The target is a viral A-type inclusion protein from Cyclobacteriaceae: MKSLIYTFILSASLILASCGPNLSKQNKELRDQVIAVHDEVMPKMGQLKALEKEAQQKAEELLLQDSTQTEQVQALQGLAVELDQAYEGMFVWMRQYETEDGERTPEEVKVYLEDQMVKVTQVNEQIKGALSKADSLLKNQ

The starting design is a 63-residue minibinder: QEFKFKSKKPRSAKLKKTEAFFLEWYANMQDLEDIEEMAEMMLQSPALRDFGEQFLEFFRAQQ

Predicted structure:
């Protein structure tokens, strides 16, 4: 009788501990997913800078051929700005991203990481969008 | 002088591409703060942590 009671109590305690560790595990997986979104575009950071320089150089060359600004010069200058903004956007995100939970509860960590997923996804999409625009404008020059 | 990553386990082709692009980016970047910030973020990536640790040790030894 007493042995069965101890078994029940121990089993119930394990179940309650599993609820906490399960959210902790979900938060670890969510943090890994946030970092994976960052990692996907990390190899593209050099491309952003290289294409920014190319867009600036082509805009300068075109402006010298025509002493007045043209629609194409303005498009290339705008592209260079977008590429620089995408590059800096990654580092702005990285500076504000908190790698540790601090004093947050597990529920607060989940809310934080869900918000960070939105933010890092916006940076990821900004980088991909800038690269896609660069491909369009620079490939057909 | 030259960074050589010594991996203890097999890495996917996708992961090797990321490591190679980082090293190419590093070789062409002049902003040391950007290099260190990106490498420190790799420490948060389970897949890149070992690479990031070895690179940071190398990079800081160059200082």
């Amino acid at each position: 009788m007493k042995s069965l009671i101890y078994t029940f109590i121990l089993s119930a305690s394990l179940i309650l501990a599993s609820c906490g560790p399960n959210l902790s595990k979900q938060n670890k997986e969510l943090r890994d997913q946030v970092i994976a979104v960052h990692d996907e575009v990390m190899p593209k950071m050099g491309q952003l800078k290289a294409l920014e320089k190319e867009a600036q150089q082509k805009a300068e060359e075109l402006l010298l051929q025509d002493s007045t600004q043209t629609e194409q010069v303005q498009a290339l200058q705008g592209l260079a700005v977008e590429l620089d903004q995408a590059y800096e956007g990654m580092f702005v995100w990285m500076r504000q991203y908190e790698t540790e939970d601090g004093e947050r509860t597990p529920e607060e960590v989940k809310v934080y990481l869900e918000d960070q997923m939105v933010k890092v996804t916006q940076v990821n999409e900004q980088i991909k969008g800038a690269l896609s625009k660069a491909d369009s404008l620079l490939k057909n020059q | 002088q030259e960074f050589k990553f010594k991996s203890k386990k097999p890495r996917s082709a996708k992961l090797k591409k990321t490591e190679a692009f980082f090293l190419e980016w590093y070789a062409n970047m002049q902003d040391l703060e950007d290099i260190e910030e990106m490498a420190e973020m790799m420490l948060q990536s389970p897949a890149l942590r070992d690479f990031g640790e070895q690179f940071l040790e190398f990079f800081r030894a160059q200082q």

The site on the target is mostly helical. It offers a nonpolar surface made of I35, M42, P43, M45, F91, W93 and M94, with H38, Y87 and the charged D32, D39 and R95 alongside. Y97 and T99 lie in a loop. The binder meets this site with two helices and nearby loop residues.

Nothing here is measured in a laboratory: all structures and outcomes are computed predictions. Each trial makes one substitution in the working design, the best binder up to that point, and is compared with it.

Trial 1. Is the E37L variant predicted to be worse at binding the target than the starting design?

Result: No, it is predicted to be far better. In the binder's second helix, E37 lies against target F91 and forms a salt bridge with target R95. Leucine instead rests on target M94 and R95, and binder D34 takes up a salt bridge with that arginine. The gain may come from this rearrangement as much as from the leucine itself. E37L enters the working design.

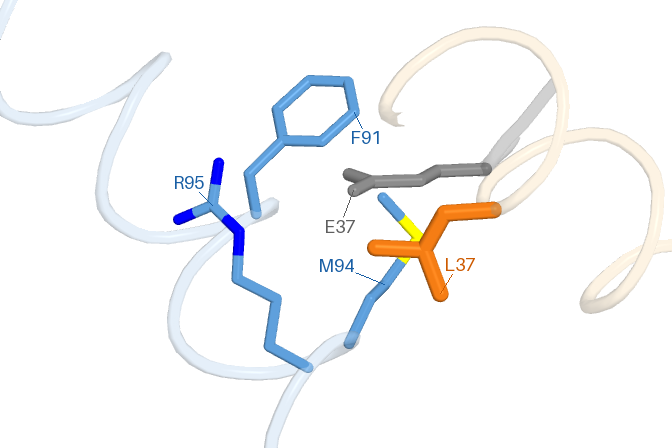
E37L beside target F91, M94 and R95, with the old side chain gray, the new one orange and target residues blue. In every panel, a dashed line is a polar contact in that particular model; some don't hold up in repeat predictions, and the text doesn't count them.

Trial 2. Does the M38V variant gain or lose predicted affinity for the target?

Result: Neither; predicted affinity is about the same. Binder M38, in the second helix, touches target M42 and M94, while valine touches F91 and M94. Contacts along the first helix shift, and binder W25 loses a hydrogen bond to target Y87. A smaller nonpolar side chain seems adequate here but brings no advantage, so M38 stays.

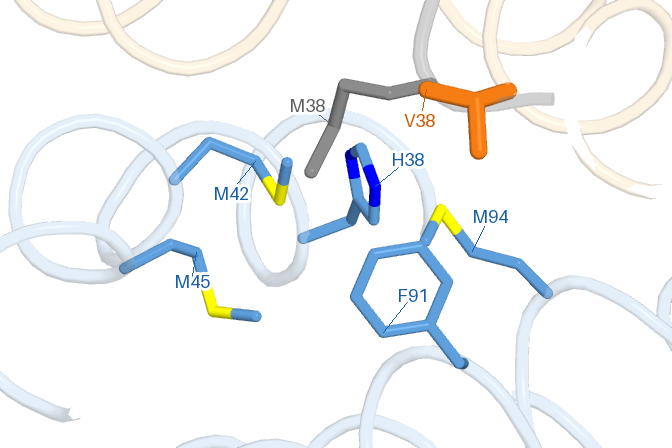
M38V with target H38, M42, M45, F91 and M94.

Trial 3. Rank M38W against the working design: which is expected to bind more strongly?

Result: The working design is expected to, by a wide margin. Tryptophan keeps the contacts with target M42 and M94 and adds F91. However, binder T18 and F21 leave target P43, and the binder's own M42 parts from target M42. The bulky ring probably fits only by disturbing the surrounding interface.

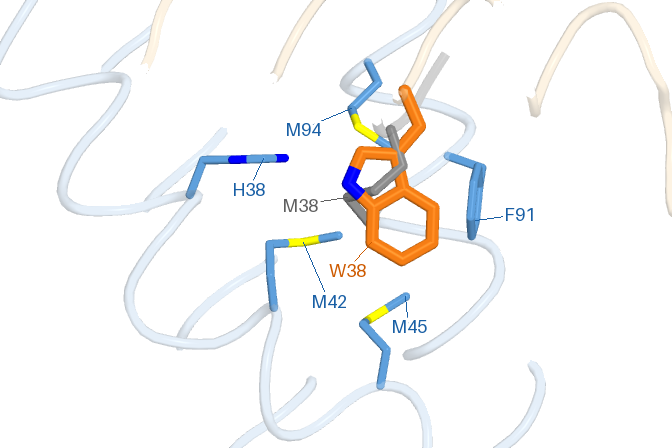
M38W among target H38, M42, M45, F91 and M94.

Trial 4. Is modelled binding worse or better with P46R?

Result: Neither; it is essentially unchanged in the model. Binder P46 sits in a loop and has no lasting contact with the target. Arginine reaches target D32 and forms a salt bridge. A charge pair at the rim may earn little because water already accommodates both partners well. The proline stays.

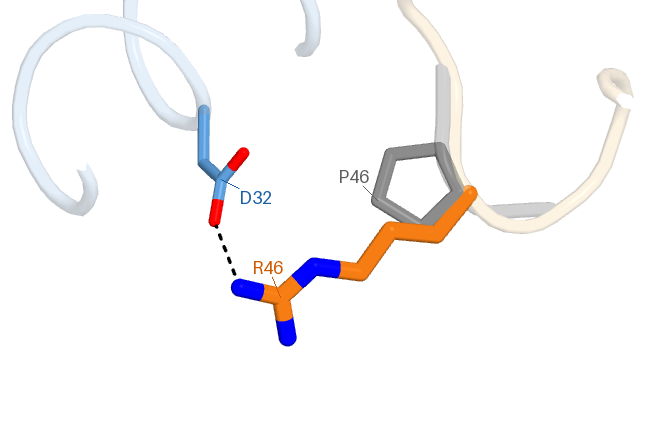
P46R and target D32.

Trial 5. Is predicted binding better after L37D, or not?

Result: Not better; the prediction is about level. Aspartate gives up leucine's contacts with target M94 and R95 and lies against F91. Since an acidic residue does as well as leucine, neither nonpolar packing nor removal of charge readily explains trial 1. Perhaps the longer glutamate competes with binder D34 for target R95 in a way aspartate does not. L37 is retained.

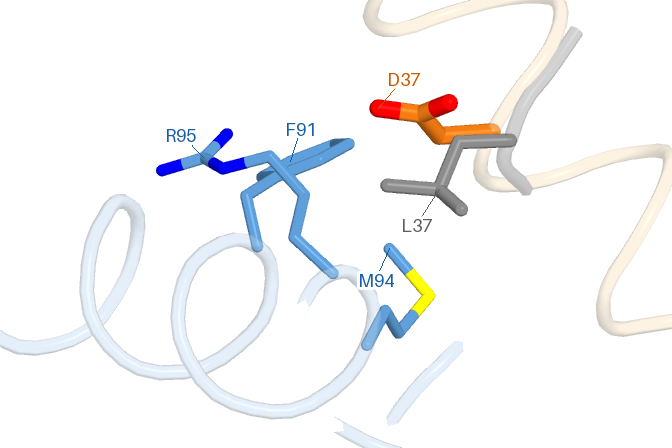
L37D with target F91, M94 and R95.

Trial 6. Is the T18I variant predicted to bind worse than the working design?

Result: Yes, it is predicted to be worse. At this position in the binder's first helix, threonine and isoleucine both touch target P43. Isoleucine is larger and lacks the hydroxyl, but the contacts do not explain the decline. T18 stays.

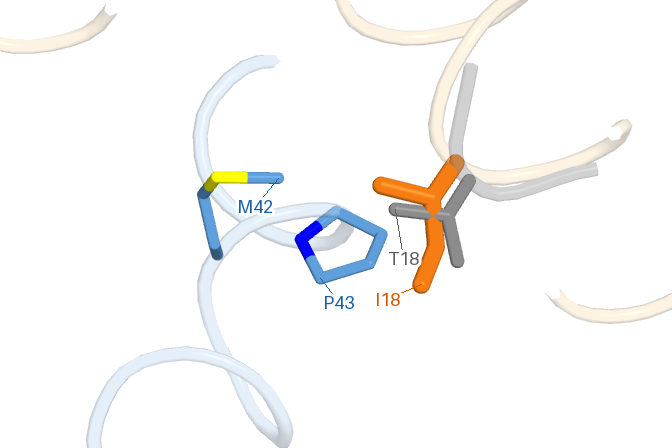
T18I beside target M42 and P43.

Trial 7. Does the M41H variant gain or lose computed affinity?

Result: It loses a great deal of computed affinity. From the second helix, binder M41 nestles among target H38, W93, M94 and Y97. Histidine keeps M94 and Y97 and hydrogen bonds to the backbone of M94, but loses H38 and W93. A flexible, nonpolar chain apparently fills this largely aromatic pocket much better than a rigid, polar ring. M41 is kept.

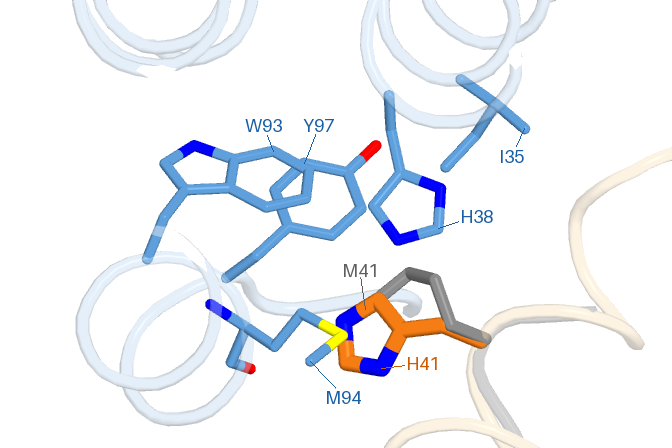
M41H among target I35, H38, W93, M94 and Y97.

Trial 8. Rank M38Q against the working design: which binds more strongly in the model?

Result: The working design is modelled as far stronger. Glutamine still touches target M42 and M94 and adds a hydrogen bond to target H38. Meanwhile binder W25 gains contact with target G46 and loses its hydrogen bond to Y87. Glutamine is close to methionine in size, so the likely cost is placing a polar amide against nonpolar side chains.

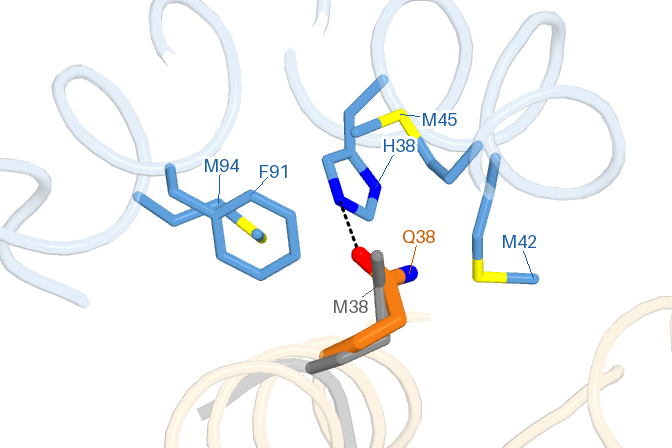
M38Q with target H38, M42, M45, F91 and M94.

Trial 9. Is binding expected to be worse or better with L37F?

Result: Neither; it is expected to stay much the same. Phenylalanine keeps the contact with target R95 but not with M94. In the first helix, binder K14 and K17 replace T18 and F21 against target P43, T18 moves to target M42, and W25 loses its hydrogen bond to target Y87. Position 37 appears to accept quite different side chains, and leucine remains.

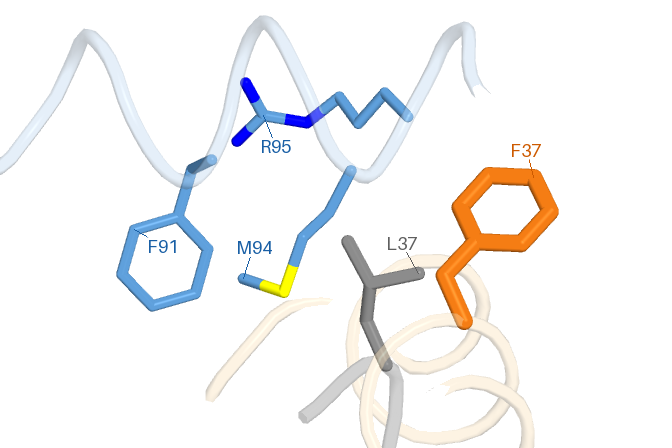
L37F beside target F91, M94 and R95.

Trial 10. Is computed binding better after S45M, or not?

Result: It is not; computed binding is far worse. Binder S45, in the loop after the second helix, hydrogen bonds to target D39. Methionine spreads over target D39, M42 and P43, and binder M38 gains contact with target M45, but the hydrogen bond is gone. The added packing seems a poor exchange for a small polar partner to the carboxylate. S45 stays.

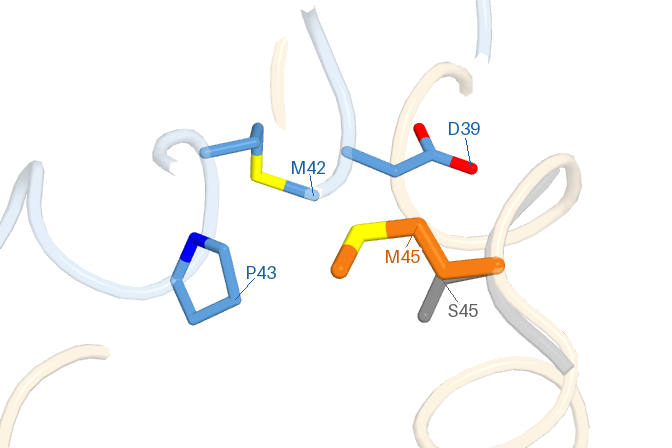
S45M with target D39, M42 and P43, the old binder laid onto the new pose.

Trial 11. Is the S45D variant predicted to bind worse than the working design?

Result: Yes, the prediction is far worse. Aspartate still touches target D39, but it replaces serine's hydrogen bond with one negative charge close to another. Repulsion and the missing bond are the likely causes. A new contact between binder M38 and target F91 does not make up the loss, and serine is kept.

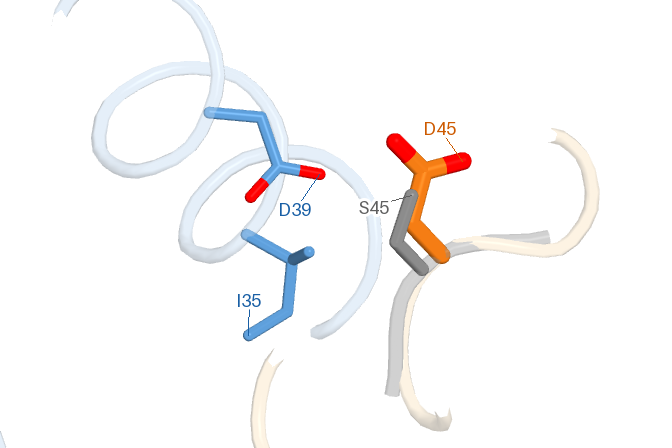
S45D beside target I35 and D39.

Trial 12. Does the Q44F variant gain or lose predicted affinity?

Result: It gains predicted affinity. At the end of the binder's second helix, Q44 lies against target I35 and T99. Phenylalanine has the same partners, and binder F22 comes into contact with target M42. The ring plausibly suits the isoleucine and the threonine's methyl group better than an amide does. Q44F joins E37L in the working design.

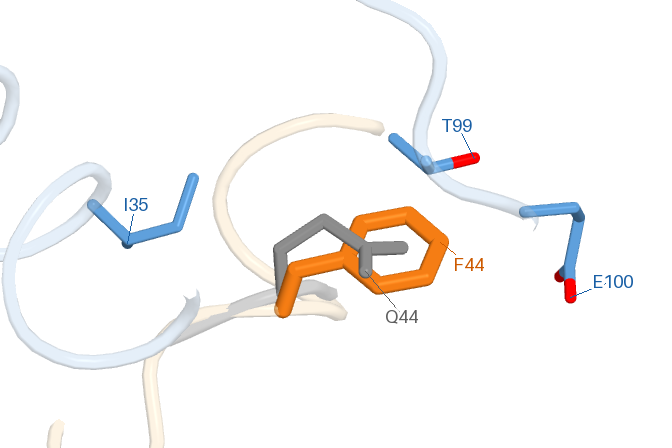
Q44F with target I35, T99 and E100.

Trial 13. Rank D34R against the working design: which is predicted to bind more strongly?

Result: The working design is predicted to be stronger. Binder D34, in the second helix, touches target F91 and pairs with target R95. Arginine keeps the F91 contact and forms a salt bridge with target E88, but brings a positive charge close to R95. Binder E33 now pairs with R95, and binder F22 loses target M42. The like charges may outweigh the new salt bridges, and D34 stays.

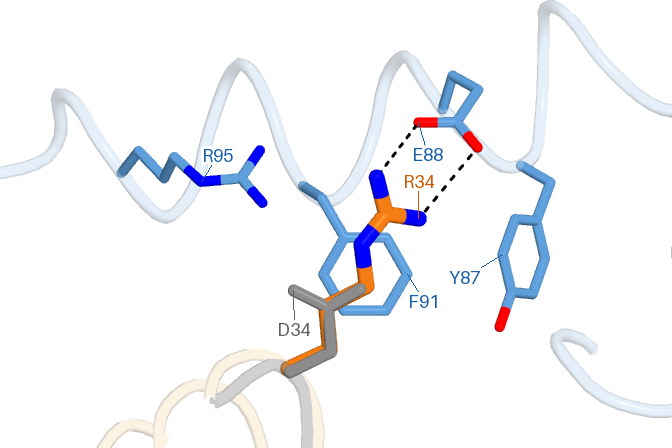
D34R among target Y87, E88, F91 and R95.

Trial 14. Is modelled binding worse or better with D34E?

Result: Neither; the two are modelled as roughly equal. Glutamate preserves both the contact with target F91 and the salt bridge with R95, though it comes close to the negative charge of target E88. Together with trial 13, this suggests that charge matters more than length at binder position 34. The working design keeps aspartate.

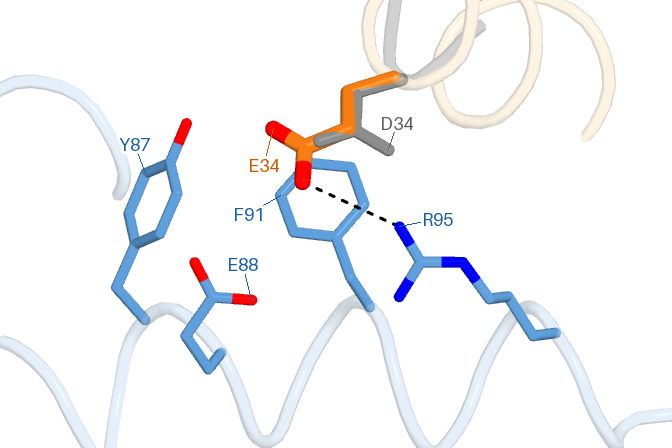
D34E among target Y87, E88, F91 and R95.

Trial 15. Is predicted binding better after S45Y, or not?

Result: No, it is predicted to be far worse. The variant cannot be placed on the target with confidence, so there are no reliable new contacts to interpret. Tyrosine has a hydroxyl, as serine does, but its large ring probably prevents it from meeting target D39 in the same way. S45 remains.

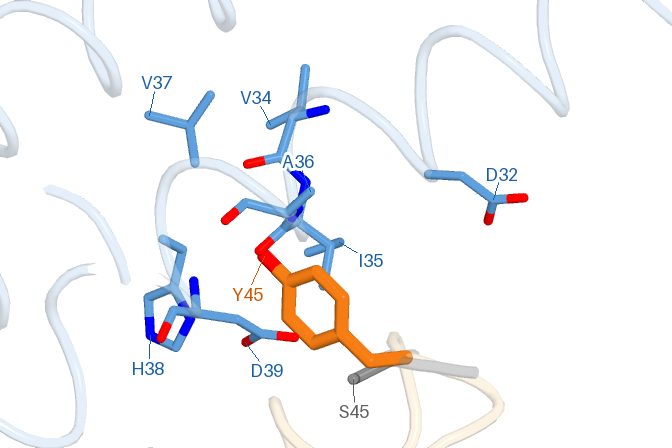
S45Y laid onto the earlier design's pose, near target D32, I35, H38 and D39.

Trial 16. Is the M29F variant expected to bind worse than the working design?

Result: Yes, it is expected to be worse. Binder M29, in the loop between the helices, only grazes target Y87, and phenylalanine makes no consistent target contact. Binder Q30 gains a hydrogen bond to target Y87, and binder M41 gains contact with target I35. These changes do not clearly account for the decline. M29 stays.

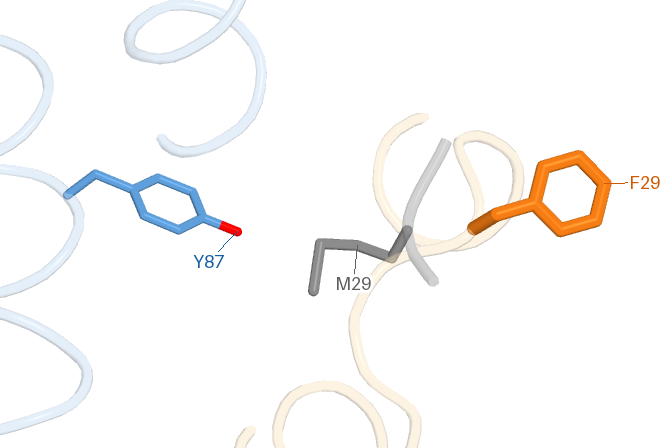
M29F and target Y87.

Trial 17. Does the F21L variant gain or lose computed affinity?

Result: It gains computed affinity. Both phenylalanine and leucine reach from the binder's first helix to target P43. The smaller side chain may sit more comfortably against the proline, though the contacts alone do not show why it is favored. F21L is carried into the working design.

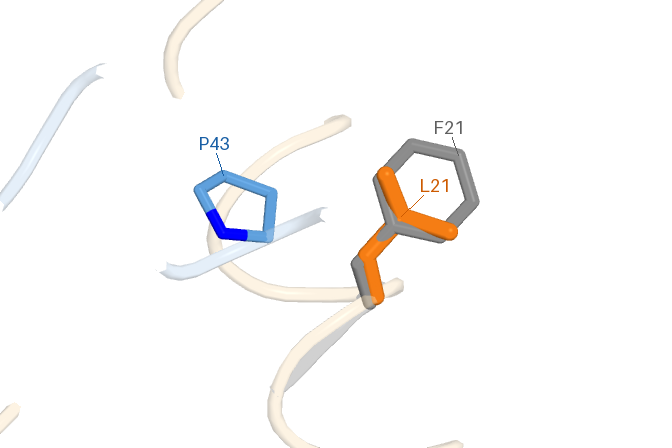
F21L and target P43.

Trial 18. Rank M38G against the working design: which is expected to bind more strongly?

Result: The working design is expected to bind far more strongly. Binder M38 now touches target M42, F91 and M94, whereas glycine merely brushes M42. Binder W25 gains target M42 but loses its hydrogen bond to Y87, binder D34 trades its salt bridge with target R95 for a hydrogen bond to Y87, and binder F44 leaves target I35. Removing the side chain probably leaves a central cavity, and glycine may also loosen the helix. M38 is retained.

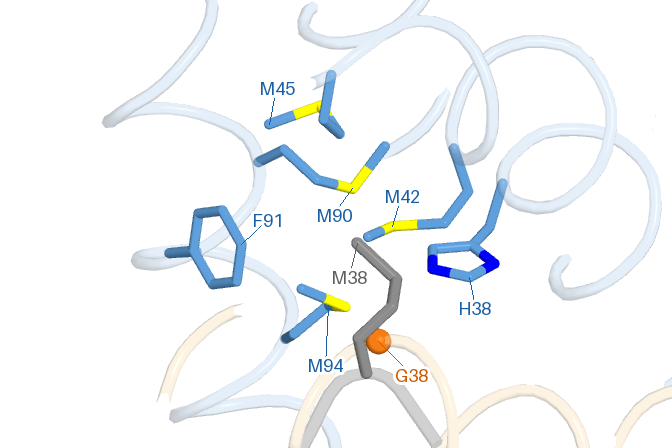
M38G with target H38, M42, M45, M90, F91 and M94.

The best design of the series carries F21L+E37L+Q44F. Its interface is modelled with confidence, and it is predicted to bind far better than the starting design.

Its sequence is: QEFKFKSKKPRSAKLKKTEALFLEWYANMQDLEDIELMAEMMLFSPALRDFGEQFLEFFRAQQ

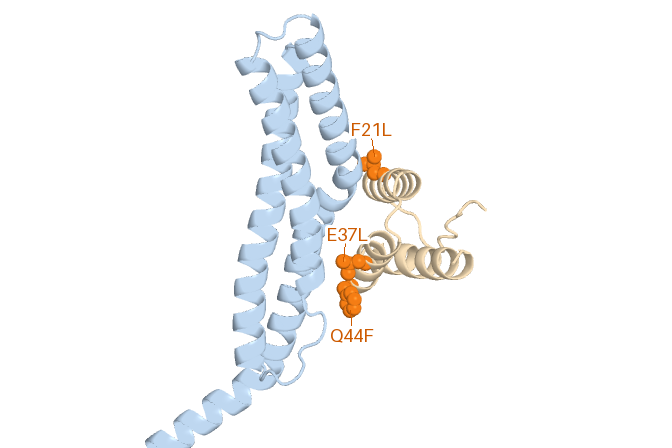
The whole final complex, with the target pale blue, the binder pale orange and the side chains that differ from the start as orange spheres.

For this target, the predictions favor a nonpolar center at binder positions 38 and 41, next to a small hydrogen bond donor at 45. Position 38 needs a moderately sized nonpolar side chain, methionine or valine, near target M42, F91 and M94. Position 41 favors methionine in the pocket of target H38, W93, M94 and Y97. Position 45 favors serine facing target D39.

Around that center, the predictions favor phenylalanine at binder position 44 against target I35 and T99, threonine at 18 and leucine at 21 against target P43, and an acidic residue at 34 paired with target R95. Binder W25 lies on target M45, G46 and F91 and hydrogen bonds to Y87, although no trial replaces it. Binder position 37 does about equally well with leucine, aspartate or phenylalanine, and an added salt bridge from position 46 makes no clear difference.

The choices to avoid most, by these predictions, are glutamate at binder position 37, tryptophan, glutamine or glycine at 38, histidine at 41, and a large or acidic side chain at 45. Isoleucine at 18, phenylalanine at 29 and arginine at 34 carry smaller but clear predicted costs.